# Recognising a helix and its neighbouring strand: a nanobody against TonB

A site that sets a helix beside a strand poses a mixed chemical problem. A binder must cover hydrophobic side chains while finding partners for the polar groups it takes out of water. The target here, the protein TonB from Gammaproteobacteria, presents such a surface. All structures and binding outcomes below come from computation, and none has been measured.

Target sequence: MNRCMLILAVLTVSACSTSSLSKTEQPKPLHQDRPAYPYYALKNRIEGMVKFNFDVDAEGRVSQMRIIESTPDHLFDNAVITAVSKWRFEKGKPANNLPMTVKLKMQK

Starting nanobody: QVQLQESGGGLVQAGGSLRLSCTTSGFTLSDYFQSWFRQAPGEEREFVGRISSTSNYIRYADSVKGRFTISRDNAKNTFYLQMNSLKTEDTAVYYCAAIDNGYPPKYWGQGTQVTVSS

Predicted complex (target, then binder):
Amino acid sequence: MNRCMLILAVLTVSACSTSSLSKTEQPKPLHQDRPAYPYYALKNRIEGMVKFNFDVDAEGRVSQMRIIESTPDHLFDNAVITAVSKWRFEKGKPANNLPMTVKLKMQK
Amino acid sequence: QVQLQESGGGLVQAGGSLRLSCTTSGFTLSDYFQSWFRQAPGEEREFVGRISSTSNYIRYADSVKGRFTISRDNAKNTFYLQMNSLKTEDTAVYYCAAIDNGYPPKYWGQGTQVTVSS
Repeated sequence: MNRCMLILAVLTVSACSTSSLSKTEQPKPLHQDRPAYPYYALKNRIEGMVKFNFDVDAEGRVSQMRIIESTPDHLFDNAVITAVSKWRFEKGKPANNLPMTVKLKMQK
Repeated sequence: QVQLQESGGGLVQAGGSLRLSCTTSGFTLSDYFQSWFRQAPGEEREFVGRISSTSNYIRYADSVKGRFTISRDNAKNTFYLQMNSLKTEDTAVYYCAAIDNGYPPKYWGQGTQVTVSS
């Protein structure tokens, strides 16, 4: 509240007012398609998951990803990264280290 | 048609640096990862590193992490492998590869020799 008024040298910087005051506000997803199932995994009936963190920039794009856990090891990583790279979020609410788990399951 | 060509290999002393280039043609950015692999004589081809099409994900093998850096120049359709603090163990033929969502890599370059002398 009064913190922006107390930081007079930075009040003219619009990035300061956006990034310094919000702690829990997360951008809403606008486009979040699921990964395409890799052919090798589909053919061999392999299921799994990828746990990762990602950052969203002010334009609503995924600017960085960090894979935390992947089962089977690395098998689904490229498919998940490809899909997540196309995700879109609302603009103007950059956020870091958003957690996500994507599960790869087959329909019988 | 996707084509990949490596260049920049050579002989270098241990502790030195070398930058490899991978020039691509027919390669679109949307669904392919660029990757580097290497193969020493009598050994299996070893993963070195991989960069996503938007550069929002980069992964390195543990053996090169902190010493090697992958980058790209979209205007030149070129990917780079900057190799610093080279060790004799880094001696190998280095391959540029393009990977879609599957494994193994779909397209390979011809390779470029890197020899690290003590």

Residues are numbered sequentially along each chain, without an antibody numbering scheme. In the starting model, the binder's CDR2 loop meets the target strand from S63 to I67, while CDR1 and CDR3 meet the helix bearing N78 and I81. Each mutant is made from the best design so far and compared with it.

## The rim of the interface

For this binder, D31A is predicted to hinder binding. D31, in CDR1, has no steady partner on TonB, yet with alanine the model cannot place the nanobody reliably. The contacts do not explain this, although losing a negative charge may matter at longer range. Aspartate stays.

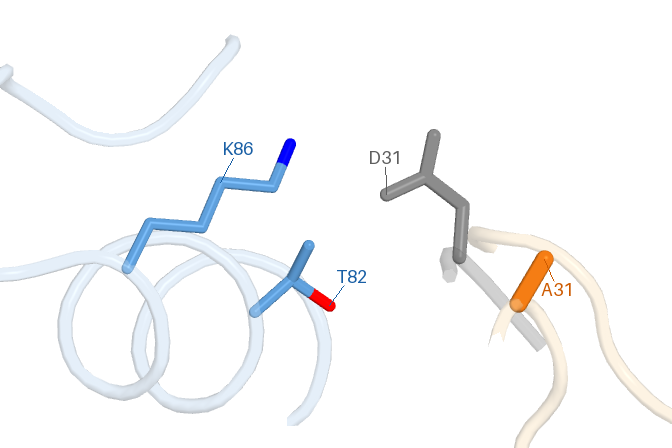
D31A is shown near target T82 and K86, with the old side chain in gray, the new one in orange and target residues in blue. Each close-up shows one of several predicted models, with close polar atoms joined by dashes; only those that persist from model to model count as bonds in the text.

The binder with T54L is expected to be comparable to the starting design. In CDR2, threonine only grazes TonB S85, whereas the longer leucine rests against it. Covering more of this small polar residue apparently earns little, and the change is not kept.

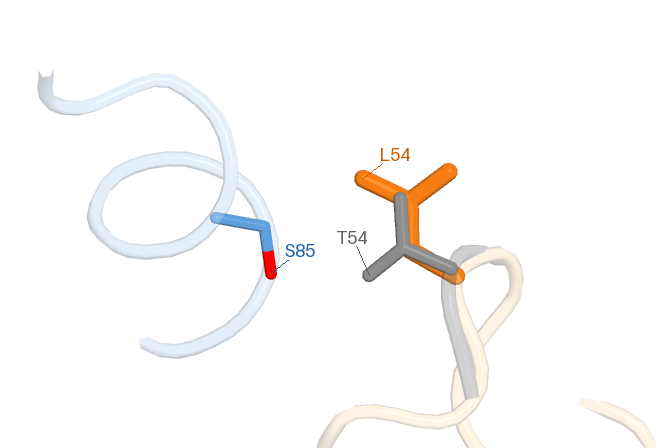
T54L is shown beside target S85.

Y103P is classed as strongly enhancing predicted affinity. The CDR3 tyrosine hardly reaches TonB H74, but proline settles against TonB L75, and binder N101 gains a main-chain hydrogen bond with the backbone of target A79. Proline offers a compact nonpolar ring and restricts backbone rotation, so it may both suit the leucine and hold the loop in a useful shape. This mutant becomes the best design so far.

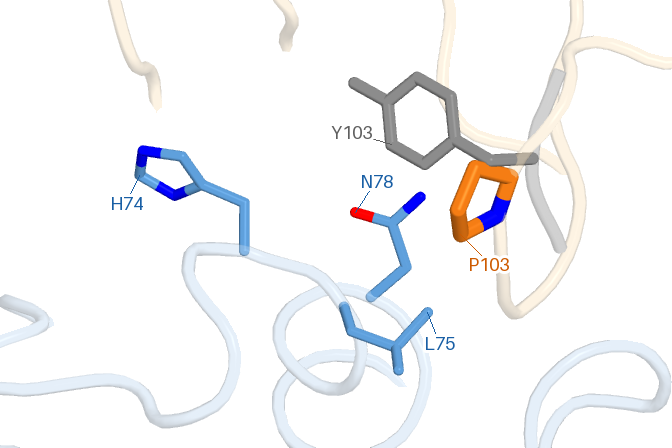
Y103P is shown with target H74, L75 and N78.

## CDR2 between strand and helix

Y57R is predicted to come out far behind the best design so far. The binder's tyrosine lies across TonB M65, I67 and I81, a hydrophobic patch spanning strand and helix. With arginine, no dependable binding arrangement emerges. A flexible, charged side chain is probably a poor substitute for the ring, and tyrosine is retained.

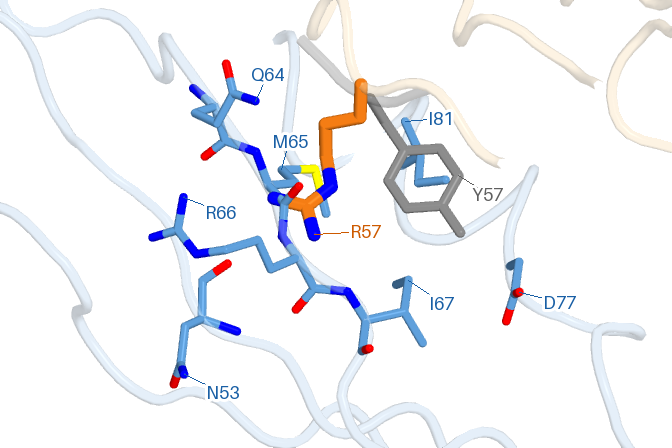
Y57R is laid onto the earlier design's pose, near target residues including M65, I67 and I81.

N56H greatly hinders modelled binding. The binder's asparagine hydrogen-bonds to TonB S85 and the V62 backbone, leans on S63, and pairs its own backbone with that of M65. Histidine leaves the nanobody's position uncertain, perhaps because its bulkier ring cannot reproduce the amide's geometry. It is set aside.

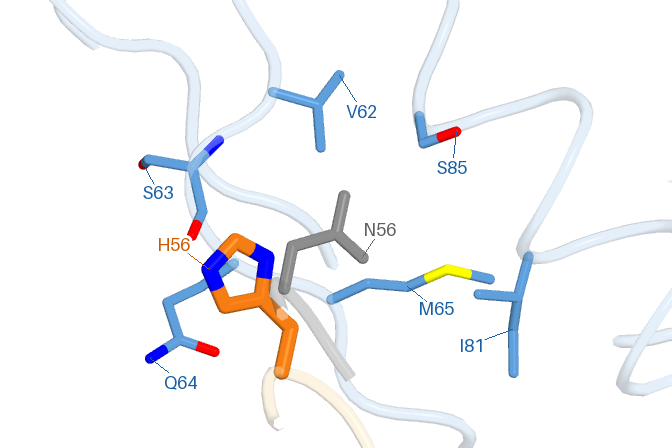
N56H is shown among target V62, S63, M65 and S85.

With S52V, the binder is predicted to be far weaker than the best design so far. Its serine only brushes TonB I81, yet the valine mutant has no well-defined placement. So slight a contact does not account for the loss, though a branched side chain might crowd CDR2 or alter its shape. Serine stays.

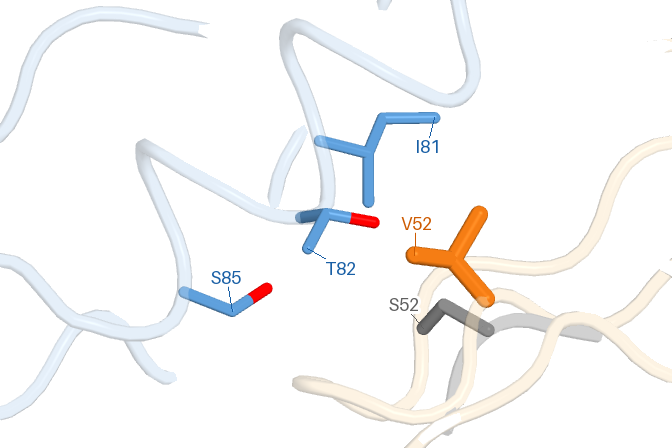
S52V is laid onto the earlier design's pose, with target I81, T82 and S85.

N56S sharply reduces computed affinity. Serine preserves the backbone pairing with TonB M65 but gives up the hydrogen bonds to V62 and S85 and the contact with S63. Binder R59 also loses its hydrogen bond to target H74. Although polar, serine seems too short to bridge strand and helix, and it is not adopted.

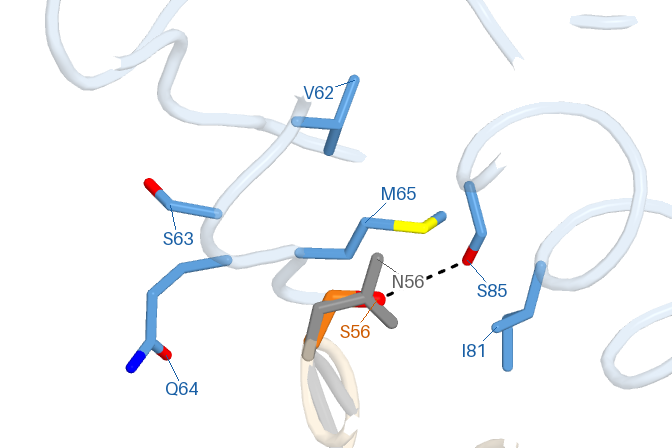
N56S is shown with the target's V62 to M65 segment and S85.

N56L is expected to fall behind the best design so far. Leucine, close to asparagine in size, fits against TonB V62, S63, Q64, M65 and S85, but the position's hydrogen bonds disappear and binder Y57 loses contact with target M65. Filling the space may offer partial compensation, since the penalty is smaller than with histidine or serine. Asparagine remains.

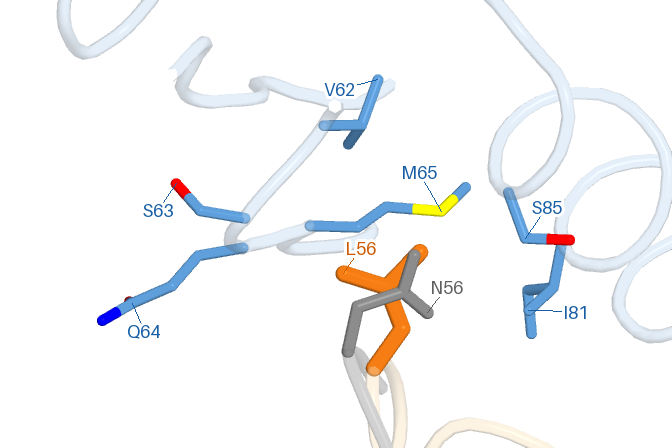
N56L is shown with target V62, S63, Q64, M65 and S85.

## The loops around the helix

D100L is predicted to hinder binding severely. In CDR3, D100 hydrogen-bonds through its backbone to TonB N78, whereas leucine scarcely touches that residue. A side chain can influence a bond it does not itself make: aspartate may favor the loop conformation that presents the backbone correctly. It is retained.

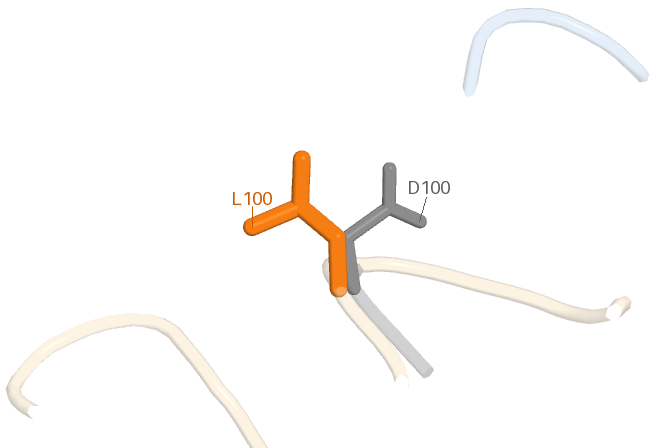
D100L is shown with no target residue close enough to be drawn.

The S52G binder is modelled as much weaker than the best design so far. Serine's light touch on TonB I81 gives way to a complex that cannot be placed with confidence. Since both enlarging and removing this side chain are costly, serine plausibly supports the shape of CDR2, although the contacts do not establish that. The change is dropped.

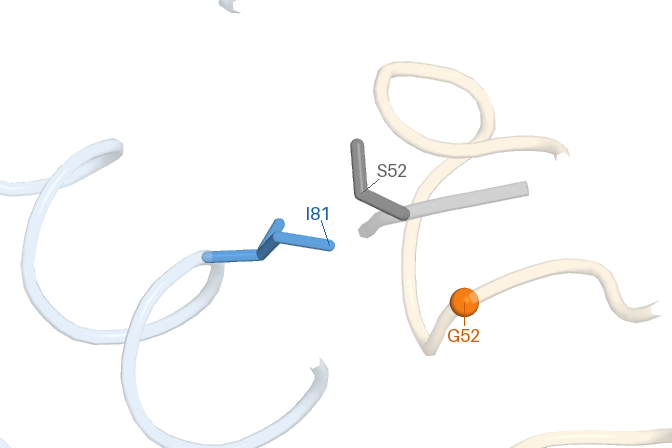
S52G is shown beside target I81.

F33W is classed as strongly reducing predicted affinity. The CDR1 phenylalanine sits against TonB N78 and I81, about one helical turn apart. With tryptophan the model finds no convincing fit, which suggests that the double ring is too large for the space. It is not carried forward.

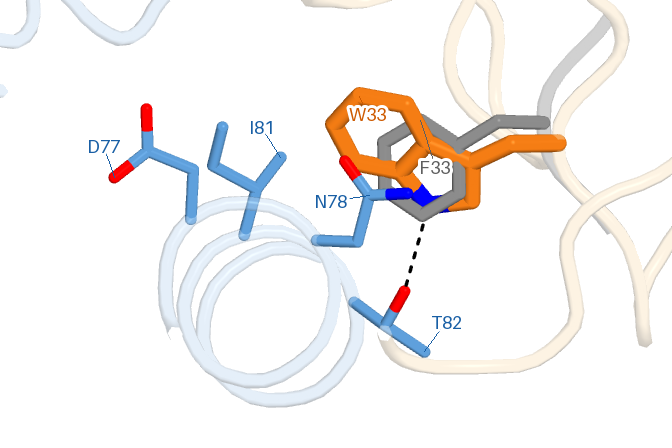
F33W is shown with target D77, N78, I81 and T82.

N101V is expected to trail the best design so far. In that design, binder N101 hydrogen-bonds to the backbone of TonB A36, contacts P38 and A79, and pairs backbones with A79. Valine keeps only the packing against A79. It has no side-chain amide, and its branching near the main chain may disturb the backbone pairing. Asparagine stays.

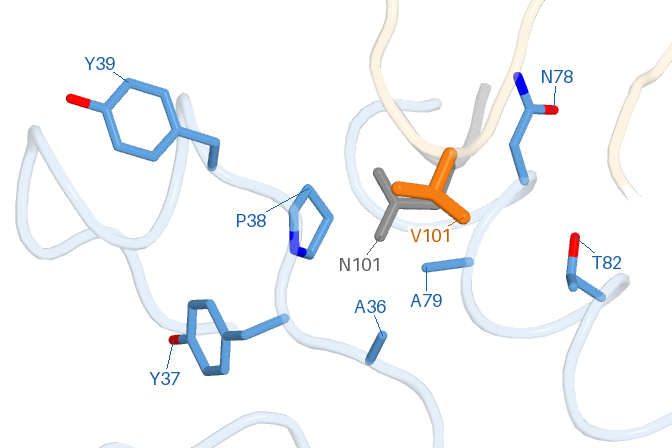
N101V is shown among target residues including A36, P38 and A79.

## The surface around target N78 and I81

For this binder, Y57F greatly hinders predicted binding. Phenylalanine retains the ring that covers TonB M65, I67 and I81, yet the mutant has no reliable docking position. Only a hydroxyl is removed, and no hydrogen bond from it to TonB is evident, so the contacts leave the loss unexplained. Tyrosine is kept.

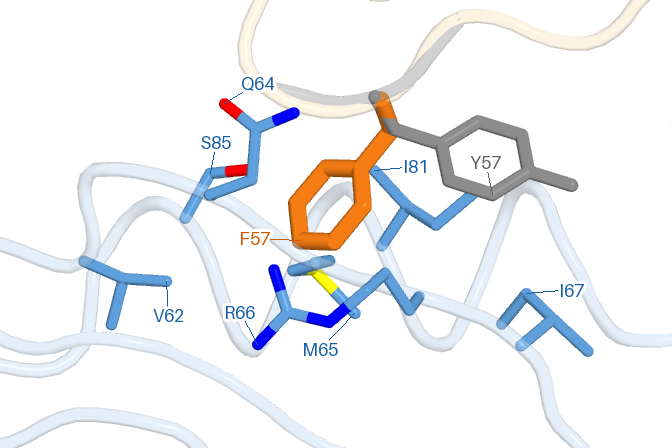
Y57F is laid onto the earlier design's pose, near target residues including M65, I67 and I81.

The binder with I99E is predicted to be stronger than the best design so far. In CDR3, isoleucine merely skims TonB N78, while glutamate forms a hydrogen bond to it. A carboxylate is a good acceptor for an asparagine amide, and the gain appears to outweigh the loss of binder R59's hydrogen bond to target H74. I99E is carried forward with Y103P.

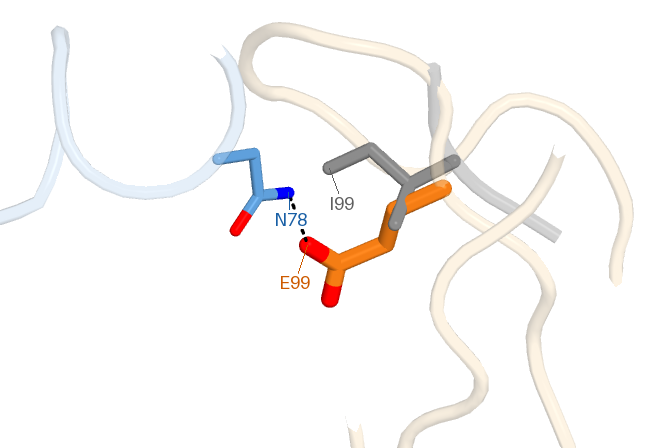
I99E is shown beside target N78.

Y57N brings a large reduction in computed affinity. The tyrosine's packing against TonB M65, I67 and I81 gives way to an uncertain complex. A small amide is unlikely to cover that patch, and the arginine and phenylalanine results suggest that the position needs ring and hydroxyl together. Tyrosine stays.

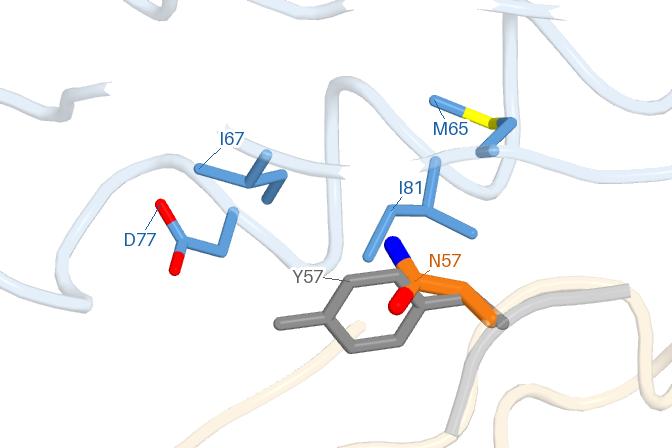
Y57N is laid onto the earlier design's pose, with target M65, I67, D77 and I81.

N101T is predicted to land far behind the best design so far. Threonine maintains the backbone hydrogen bond with TonB A79 but loses asparagine's packing against that residue. Valine keeps the packing and loses the bond, so it seems that neither branched side chain can supply both. Asparagine is retained.

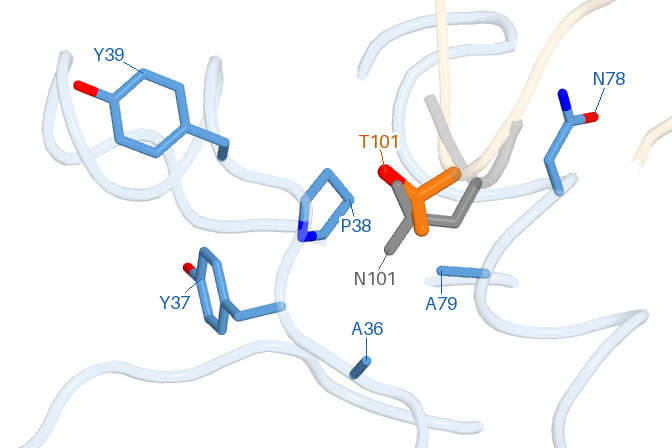
N101T is shown among target residues including A36, P38, N78 and A79.

F33L helps modelled binding. Leucine contacts TonB N78 and I81 just as phenylalanine does, and the gains appear elsewhere: binder D31 forms a salt bridge with target K86, and binder N56 regains contact with target S63. Read alongside tryptophan, this suggests that a smaller hydrophobic residue lets the loops seat more closely. Y103P+I99E+F33L becomes the best design so far.

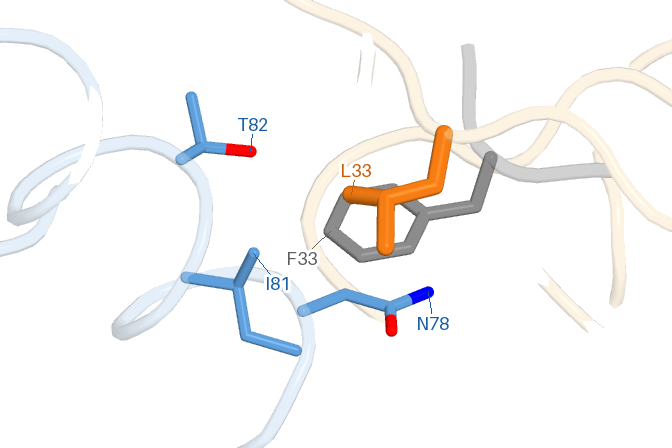
F33L is shown with target N78, I81 and T82.

With D31S, the binder is expected to be weaker than the best design so far. Aspartate now pairs with TonB K86, whereas neutral serine finds no lasting partner. Lost charge attraction is the likely cause, and it could also account for the alanine result, obtained without a steady salt bridge. Aspartate remains.

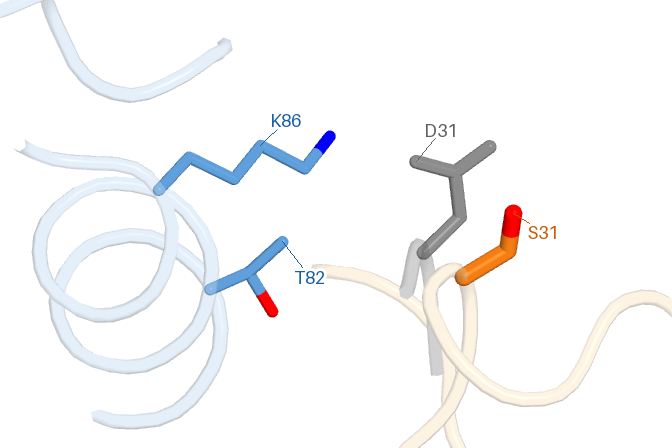
D31S is shown near target T82 and K86.

## The interface as a whole

The best design overall is F33L+I99E+Y103P. It ranks far above the start in predicted binding, and its interface is modelled with confidence.

Final nanobody: QVQLQESGGGLVQAGGSLRLSCTTSGFTLSDYLQSWFRQAPGEEREFVGRISSTSNYIRYADSVKGRFTISRDNAKNTFYLQMNSLKTEDTAVYYCAAEDNGPPPKYWGQGTQVTVSS

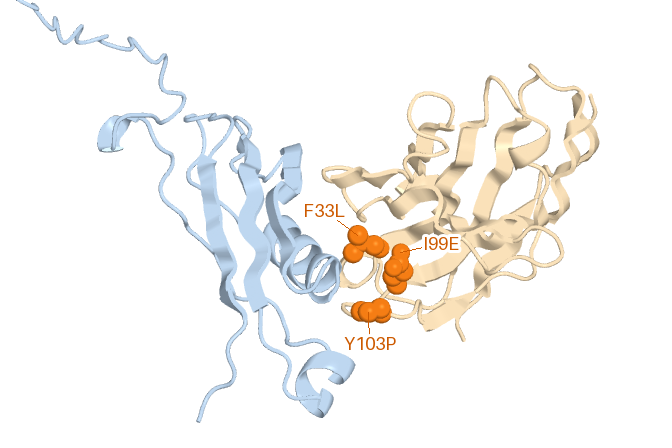
The whole final complex is shown with the target in pale blue, the binder in pale orange and the side chains that differ from the start as orange spheres.

Along TonB's strand, the predictions favor asparagine at binder position 56, hydrogen-bonded to target V62, M65 and S85, and tyrosine at 57, covering target I67 and I81. They also favor serine at 52, despite its minimal contact.

Along the helix, they favor compact nonpolar residues: leucine at binder position 33 against target N78 and I81, and proline at 103 against target L75. Polar partners complete the fit. Binder E99 and the D100 backbone engage target N78, binder N101 links target A36 and A79, and binder D31 complements the charge of target K86.

The predictions argue against extra bulk at binder position 33, short branched residues at 101, leucine at 100 and loss of the charge at 31. Even modest substitutions at 52, 56 and 57 are disfavored, so chemical resemblance alone is a poor guide to what this surface accepts.